Our target was an anti-sigma factor antagonist from Streptomyces. Its binding site spanned helices and neighbouring loops, forming a largely nonpolar patch with a charged rim.

Here is the target: MTPPANPHARTRSSGRFTVVEVTGEIDLATADLLAEHLDAASRRETPDVLVDLRRVEFFDCSGLRALCRAEERARRGGGRLRLVVEGRAVRRLLVAARLTDRFPPLAEIPGEEPEFEE

And here is the starting design, a 68-residue minibinder: SEDERERLLEIIKELIEELKRMGGDPEDVRILQALYDMYAEDPGAPIESLRRFRRVVREMLAEARRRQ

Co-folded model of the target and the binder:
């Protein structure tokens, strides 16, 4: 049961993974649009979610809160939620919030070729 | 300005402490405290980033108050 795409979030399959692609600015005004997709992805039995943050333009604690809640939900359902990250902005937030053990960042979606990321 | 930066940091710190006193989610409080430390140690952080941070903490506090 996948929500329709919105300006900030889009969900797709990649093999066994549920991929949530995030774009634009995630802040207090927009975090609920991301959370809608994370909620749907993480409520599956044994979810395997990848949140793709490589194209996000801004990310703050509103976004981190949504990720943490979705990760906990995925874990309670017997699955996992991981992040795909590029650039330093999201990495700085993860380090500052001491979340890198919980969200070790991946550079790419496993099994996909990063053709457009040279 | 440096004065506005310091005033914003003081306000943010007090808002986080109030959220903690109100029984806010301990994980939320921990994350906010860690982000406060990041900004306090970064004199080059844009002032608008601090204003956005204050706004988020205010909203979380308002949510906690509404649960009463």
């Amino acid at each position: 049961m996948t929500p329709p795409a919105n300006p900030h979030a889009r969900t797709r399959s990649s093999g066994r993974f549920t991929v949530v692609e995030v774009t634009g600015e995630i802040d207090l005004a927009t975090a609920d649009l991301l959370a809608e997709h994370l909620d749907a992805a993480s409520r599956r039995e044994t979810p395997d979610v990848l949140v793709d943050l490589r194209r996000v333009e801004f990310f703050d604690c509103s976004g981190l809160r949504a990720l943490c809640r979705a990760e906990e939900r995925a874990r309670r359902g017997g699955g996992r939620l991981r992040l795909v990250v590029e650039g330093r902005a999201v990495r700085r937030l993860l380090v500052a919030a001491r979340l890198t053990d919980r969200f070790p960042p991946l550079a790419e979606i496993p099994g996909e070729e990063p053709e457009f990321e040279e | 300005s440096e004065d506005e930066r310091e005033r914003l940091l003081e306000i943010i710190k007090e808002l986080i402490e109030e959220l903690k006193r109100m029984g806010g989610d301990p994980e939320d409080v921990r994350i906010l405290q860690a982000l406060y430390d990041m900004y306090a140690e970064d004199p080059g952080a844009p002032i608008e980033s601090l204003r956005r941070f204050r706004r988020v903490v205010r909203e979380m506090l308002a949510e906690a108050r509404r649960r009463q």

The binder's second helix lay across target Cys61, Ala96, Ala97 and Leu99, while its third reached target Leu28 and Phe58. Around them stood the target's charges, including Glu25, Arg65, Arg69 and Arg102.

Every structure and every verdict on binding here was computed, with nothing measured. A script made each candidate by changing the best design so far, which we'll call the parent.

## Candidate 1: L35H

We begin in the binder's second helix, where Leu35 rested against target Cys61. With histidine there, predicted binding was about level with the parent, which stayed. His35 reached target Asp60, Cys61 and Leu93, but the cost of burying a more polar ring may have cancelled the extra contact.

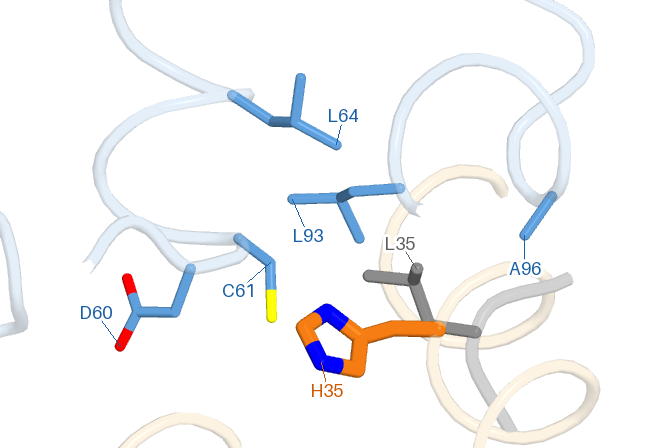
L35H beside target Asp60, Cys61 and Leu93, with the old side chain gray, the new one orange and target residues blue. Only one of the repeated predictions is pictured each time, with dashes for its possible hydrogen bonds; the discussion ignores those that don't recur across predictions.

## Candidate 2: R30Q+I47L

Binder Arg30 hydrogen-bonded to the backbone of target Ala97, close to the like charge of target Arg98. Ile47, in the binder's third helix, had no steady target contact. Computed binding for R30Q+I47L was weaker. No reliable pose emerged, so we cannot say which change was responsible.

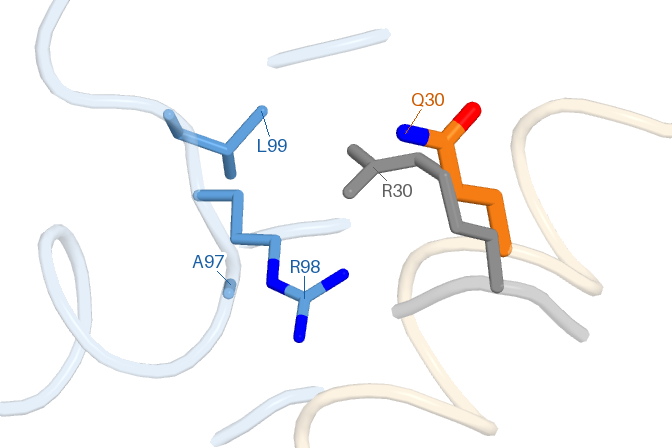
R30Q near target Ala97, Arg98 and Leu99.

## Candidate 3: A34F

Binder Ala34 set its methyl group against target Ala97. With A34F, the modelled association deteriorated sharply, leaving no dependable pose. The helix probably ran too close to the target here to admit an aromatic ring.

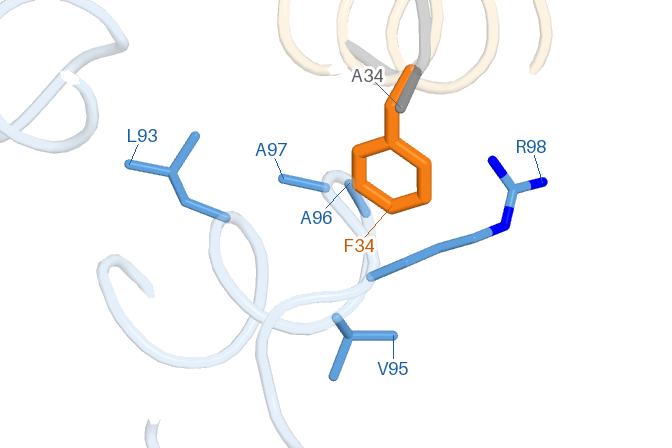
A34F laid onto the parent's pose, near target Leu93, Ala96 and Ala97.

## Candidate 4: R52H+E59L

On the binder's third helix, Arg52 formed a salt bridge with target Glu25 and leaned on target Phe58, while binder Glu59 touched target Leu28. R52H+E59L sent predicted binding far below the parent's. The pose was uncertain, but a shorter, mostly neutral histidine would struggle to keep that bridge. The leucine may also have contributed.

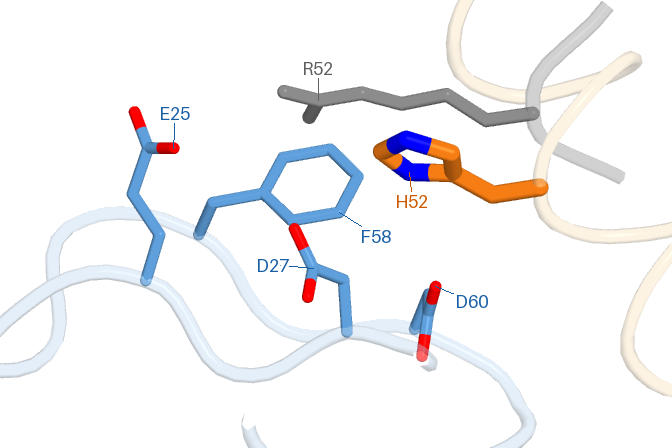
R52H near target Glu25, Asp27 and Phe58.

## Candidate 5: D28K

Now consider reversing a charge. Binder Asp28 made salt bridges with target Arg65 and Arg69. For D28K, the computation gave much weaker binding and no trustworthy pose. Lysine presumably turned attraction to those arginines into repulsion.

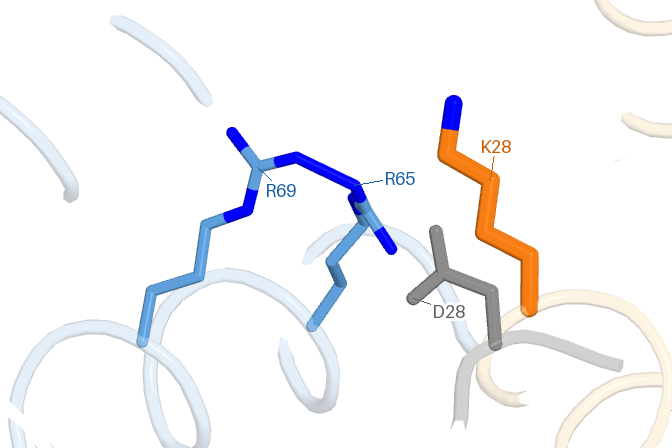
D28K beside target Arg65 and Arg69.

## Candidate 6: R30W+R55I

This pair replaced binder Arg30, bonded to the backbone of target Ala97, and binder Arg55, which only grazed target Leu28. With both changes, the predicted association worsened. No clear pose was available to explain it, though losing the hydrogen bond or exposing greasy side chains could have mattered.

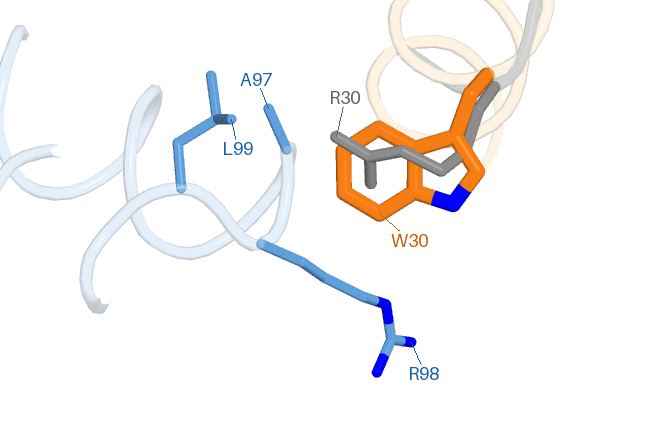
R30W near target Ala97, Arg98 and Leu99.

## Candidate 7: R30L+I31V

Next to binder Arg30 and its bond to target Ala97, binder Ile31 nestled against target Leu99. R30L+I31V brought predicted binding steeply down, with no settled pose. Leucine's side chain cannot hydrogen-bond and valine has less reach than isoleucine, so either could have loosened this edge.

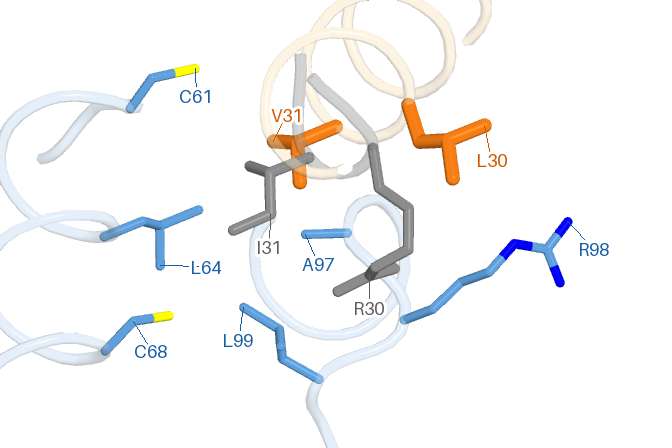
R30L+I31V near target Leu64, Ala97, Arg98 and Leu99.

## Candidate 8: R30E+A34W

Binder Arg30 and Ala34 both met target Ala97, and here they became glutamate and tryptophan. Computed binding was far weaker, and the pose was unresolved. Glutamate might have suited nearby target Arg98, but tryptophan likely overfilled the space, as we suspected of phenylalanine.

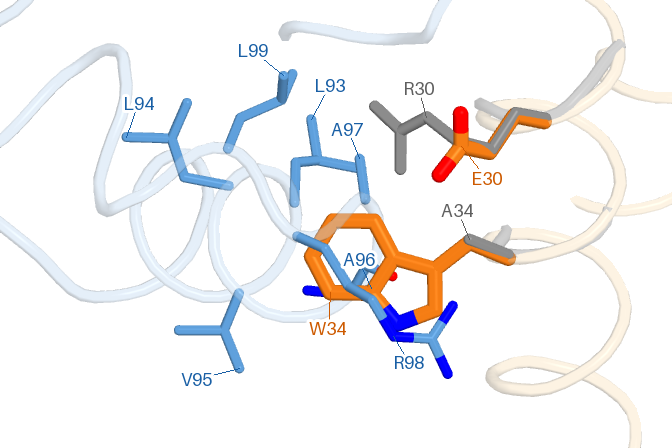
R30E+A34W laid onto the parent's pose, near target Ala96, Ala97 and Arg98.

## Candidate 9: I31Q+R55N

Amides replaced binder Ile31, against target Leu99, and binder Arg55, at the fringe of target Leu28. With I31Q+R55N, the modelled association deteriorated and gave no reliable pose. A polar glutamine in a nonpolar patch was the likelier cause, although it was not tested alone.

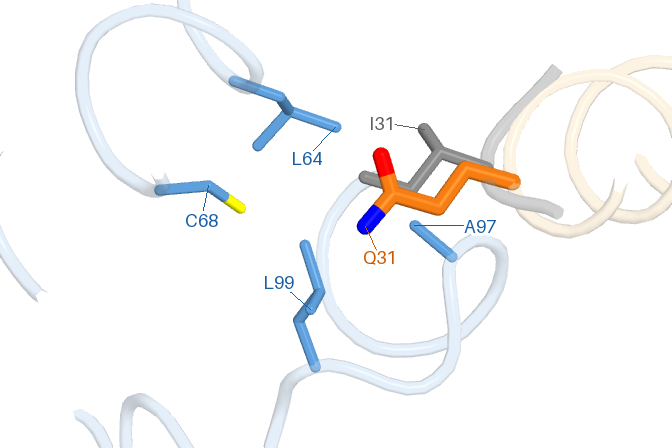
I31Q near target Leu64, Cys68 and Leu99.

## Candidate 10: V56M

Binder Val56 sat against target Leu28 and Cys61. V56M lowered predicted binding relative to the parent. The binder could not be placed with confidence, but methionine may have been too long for that gap.

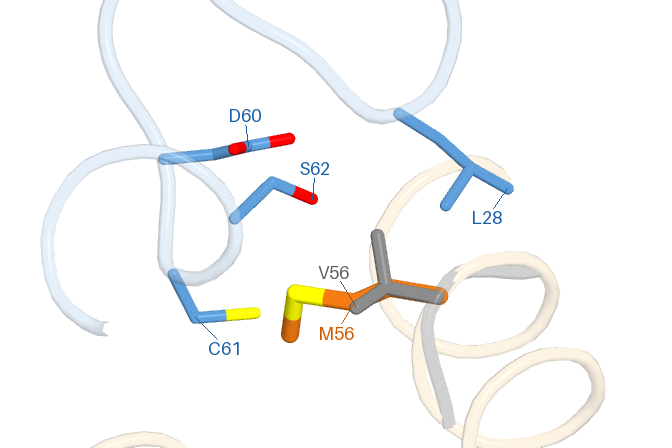
V56M laid onto the parent's pose, near target Leu28, Asp60 and Cys61.

## Candidate 11: V56A+M60F

Here binder Val56, against target Leu28 and Cys61, became alanine, while binder Met60, against target Arg65, became phenylalanine. Computed binding was much tighter, and this became the parent.

Phe60 covered target Cys61, Ser62 and Arg65, while Ala56 only brushed the surface. Binder Ile31 gained contact with target Ala97, and binder Met38 with target Arg92, although the bridge from binder Asp28 to target Arg69 was lost. Perhaps the smaller residue let the helix settle so that the ring, one turn along, could lie against the target. Neither change can take the credit alone.

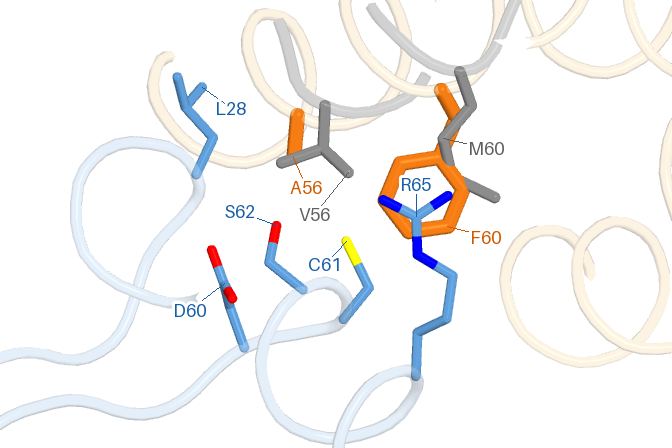
V56A+M60F beside target Leu28, Cys61, Ser62 and Arg65.

## Candidate 12: D42I

In the new parent, Asp42 in a binder loop formed a salt bridge with target Arg92. With D42I, the predicted association weakened. Isoleucine found no lasting partner, and nonpolar contacts gained elsewhere apparently did not repay the lost charge pair.

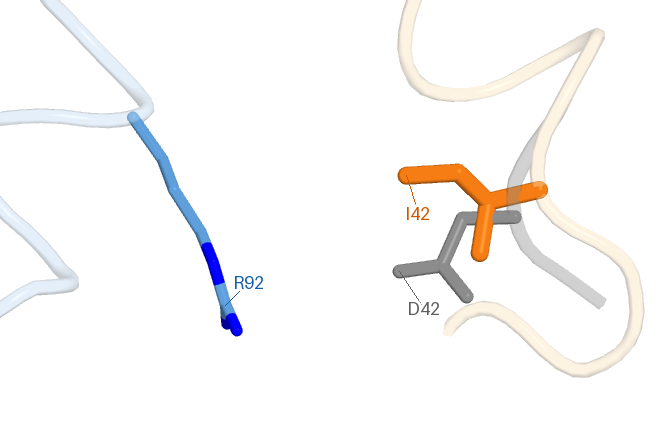
D42I beside target Arg92.

## Candidate 13: A56S+F60L

Binder Ala56 lightly touched target Leu28 and Asp60 through Ser62, while binder Phe60 covered target Cys61, Ser62 and Arg65. A56S+F60L took predicted binding below the parent's.

The pose shifted. Ser56 met target Phe58 and hydrogen-bonded to target Asp60, but Leu60 held no steady contact, and salt bridges to target Arg102 and Asp27 disappeared. The new hydrogen bond probably could not make up for the ring and those bridges.

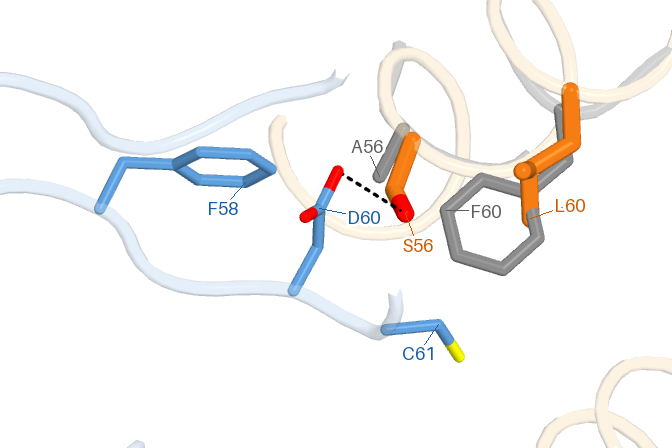
A56S+F60L near target Phe58, Asp60 and Cys61, with the parent laid onto the new pose.

## Candidate 14: I31V+A56V

Valines replaced binder Ile31, then against target Ala97, and binder Ala56, which skimmed target Leu28 and Cys61. The computation gave far weaker binding.

Val31 made only faint contact. Val56 pressed on target Leu28 and Cys61, while binder Phe60 lost its hold on that cysteine. This suggested that valine and the ring competed for room, though shortening binder Ile31 may have hurt too.

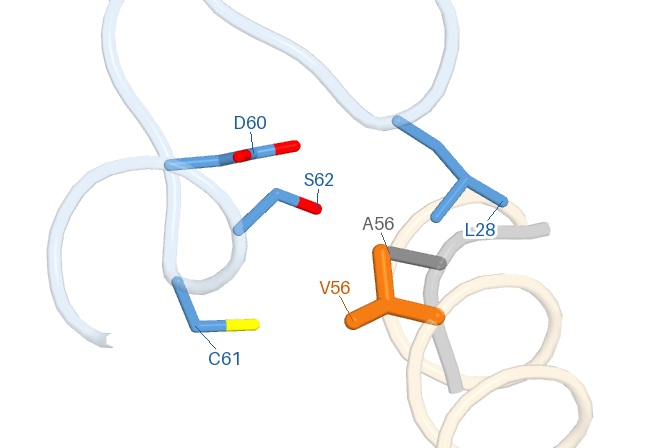
A56V beside target Leu28, Asp60, Cys61 and Ser62.

## Candidate 15: A34G

By now, binder Ala34 only grazed target Ala96 and Ala97. With A34G, the modelled association improved, and the change was carried forward.

Gly34 itself scarcely met target Ala96, but binder Ile31 gained target Cys61 and Leu64, and binder Leu35 gained target Leu93. Glycine usually costs a helix some stability, yet removing the methyl group may have let its neighbours move closer. That reading also fit the losses with bulky rings here.

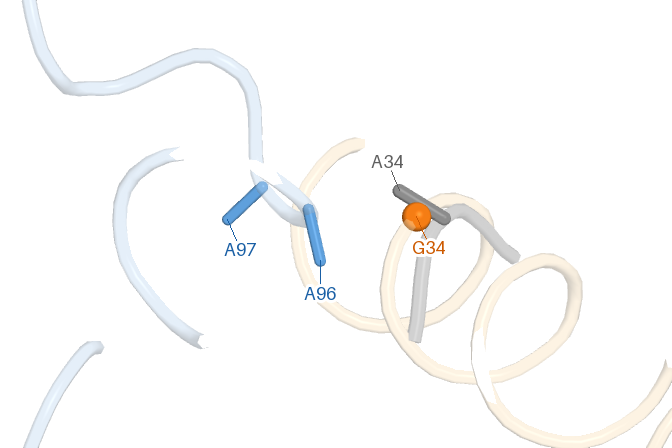
A34G beside target Ala96 and Ala97.

## Candidate 16: R30Q+L32N

In this parent, binder Arg30 had no steady target contact, and binder Leu32 rested on target Cys61. R30Q+L32N raised predicted binding, giving us a new parent.

Gln30 hydrogen-bonded to the backbone of target Ala97, while Asn32 kept only a light touch on target Cys61. A neutral donor plausibly suited the neighbourhood of target Arg98. But remember that R30Q had lost alongside I47L, so its value may have depended on the parent or on the accompanying change.

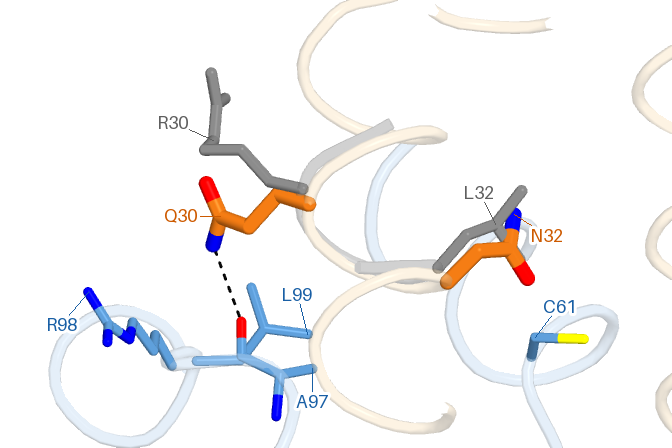
R30Q+L32N near target Cys61, Ala97 and Arg98.

## Candidate 17: E27D+I47E

Binder Glu27 touched target Cys68 and bridged to target Arg102, while binder Ile47 had no stable target contact. For E27D+I47E, computed binding was much weaker.

Neither new residue held on to the target, and binder Leu35, Phe53 and Glu59 lost their contacts with target Leu93, Cys61 and Leu28, respectively. Aspartate may have fallen short, or a charge at position 47 may have disturbed the binder's own packing.

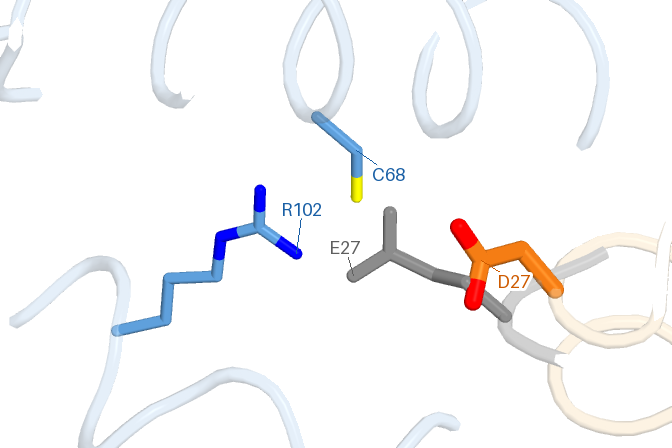
E27D near target Cys68 and Arg102.

## Candidate 18: E27D+A62R

Binder Glu27, the partner of target Cys68 and Arg102, was shortened again, now with arginine replacing binder Ala62, which had no steady target contact. The predicted association roughly held, and the parent stayed.

Asp27 kept the bridge to target Arg102, though it sat near the like charge of target Glu72, and binder Arg62 found no partner. Aspartate thus seemed tolerable, pointing to I47E in the previous loss without proving it.

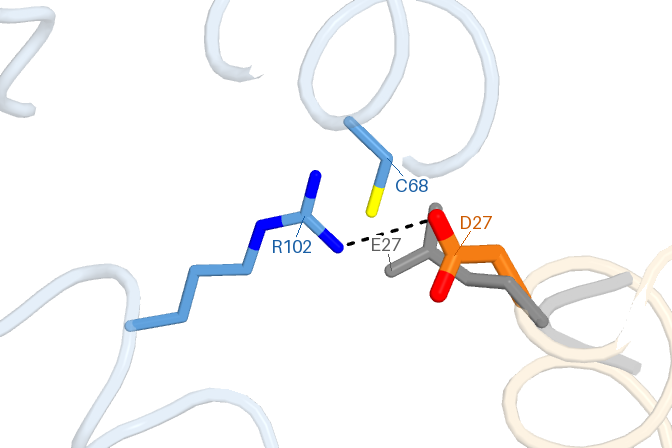
E27D beside target Cys68 and Arg102.

## What this target wanted

The best design was candidate 16, carrying R30Q+L32N+A34G+V56A+M60F. It was predicted to bind far better than the starting design, with a confidently modelled interface.

Here is its sequence: SEDERERLLEIIKELIEELKRMGGDPEDVQINQGLYDMYAEDPGAPIESLRRFRRAVREFLAEARRRQ

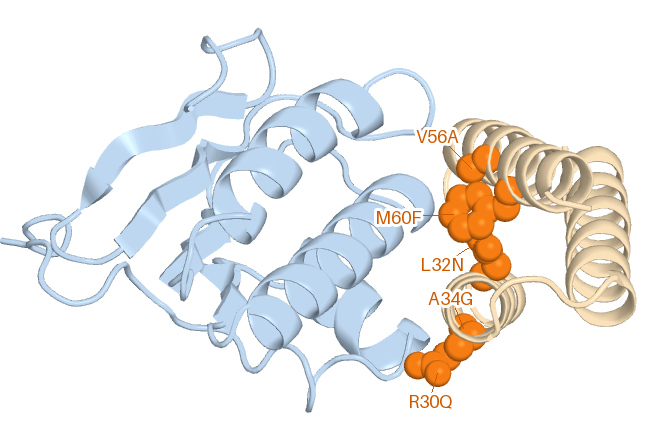
The final complex, with the target pale blue, the binder pale orange and side chains that differ from the start as orange spheres.

So what should you take away? The predictions favored a nonpolar centre, with binder Ile31, Leu35, Phe53 and Phe60 gathered around target Cys61, and binder Met38 against target Arg92, Leu93 and Ala96. They favored very small residues where the binder came close: glycine at 34, and alanine at 56 paired with the aromatic ring at 60.

At the rim, they favored complementary charges. Binder Glu27 met target Arg102, binder Asp28 and Glu63 met target Arg65, binder Asp42 met target Arg92, and binder Arg52 met target Glu25 and Asp27. Binder Gln30, which arrived together with Asn32, supplied a neutral hydrogen bond to the target's backbone.

On the binder, the predictions argued against bulk at 34 or 56, a positive charge at 28, and giving up the acid at 42. Less certainly, because those changes came in pairs, they also argued against a shorter or polar residue at 31, a charge at 47, and replacing Arg52 or Phe60.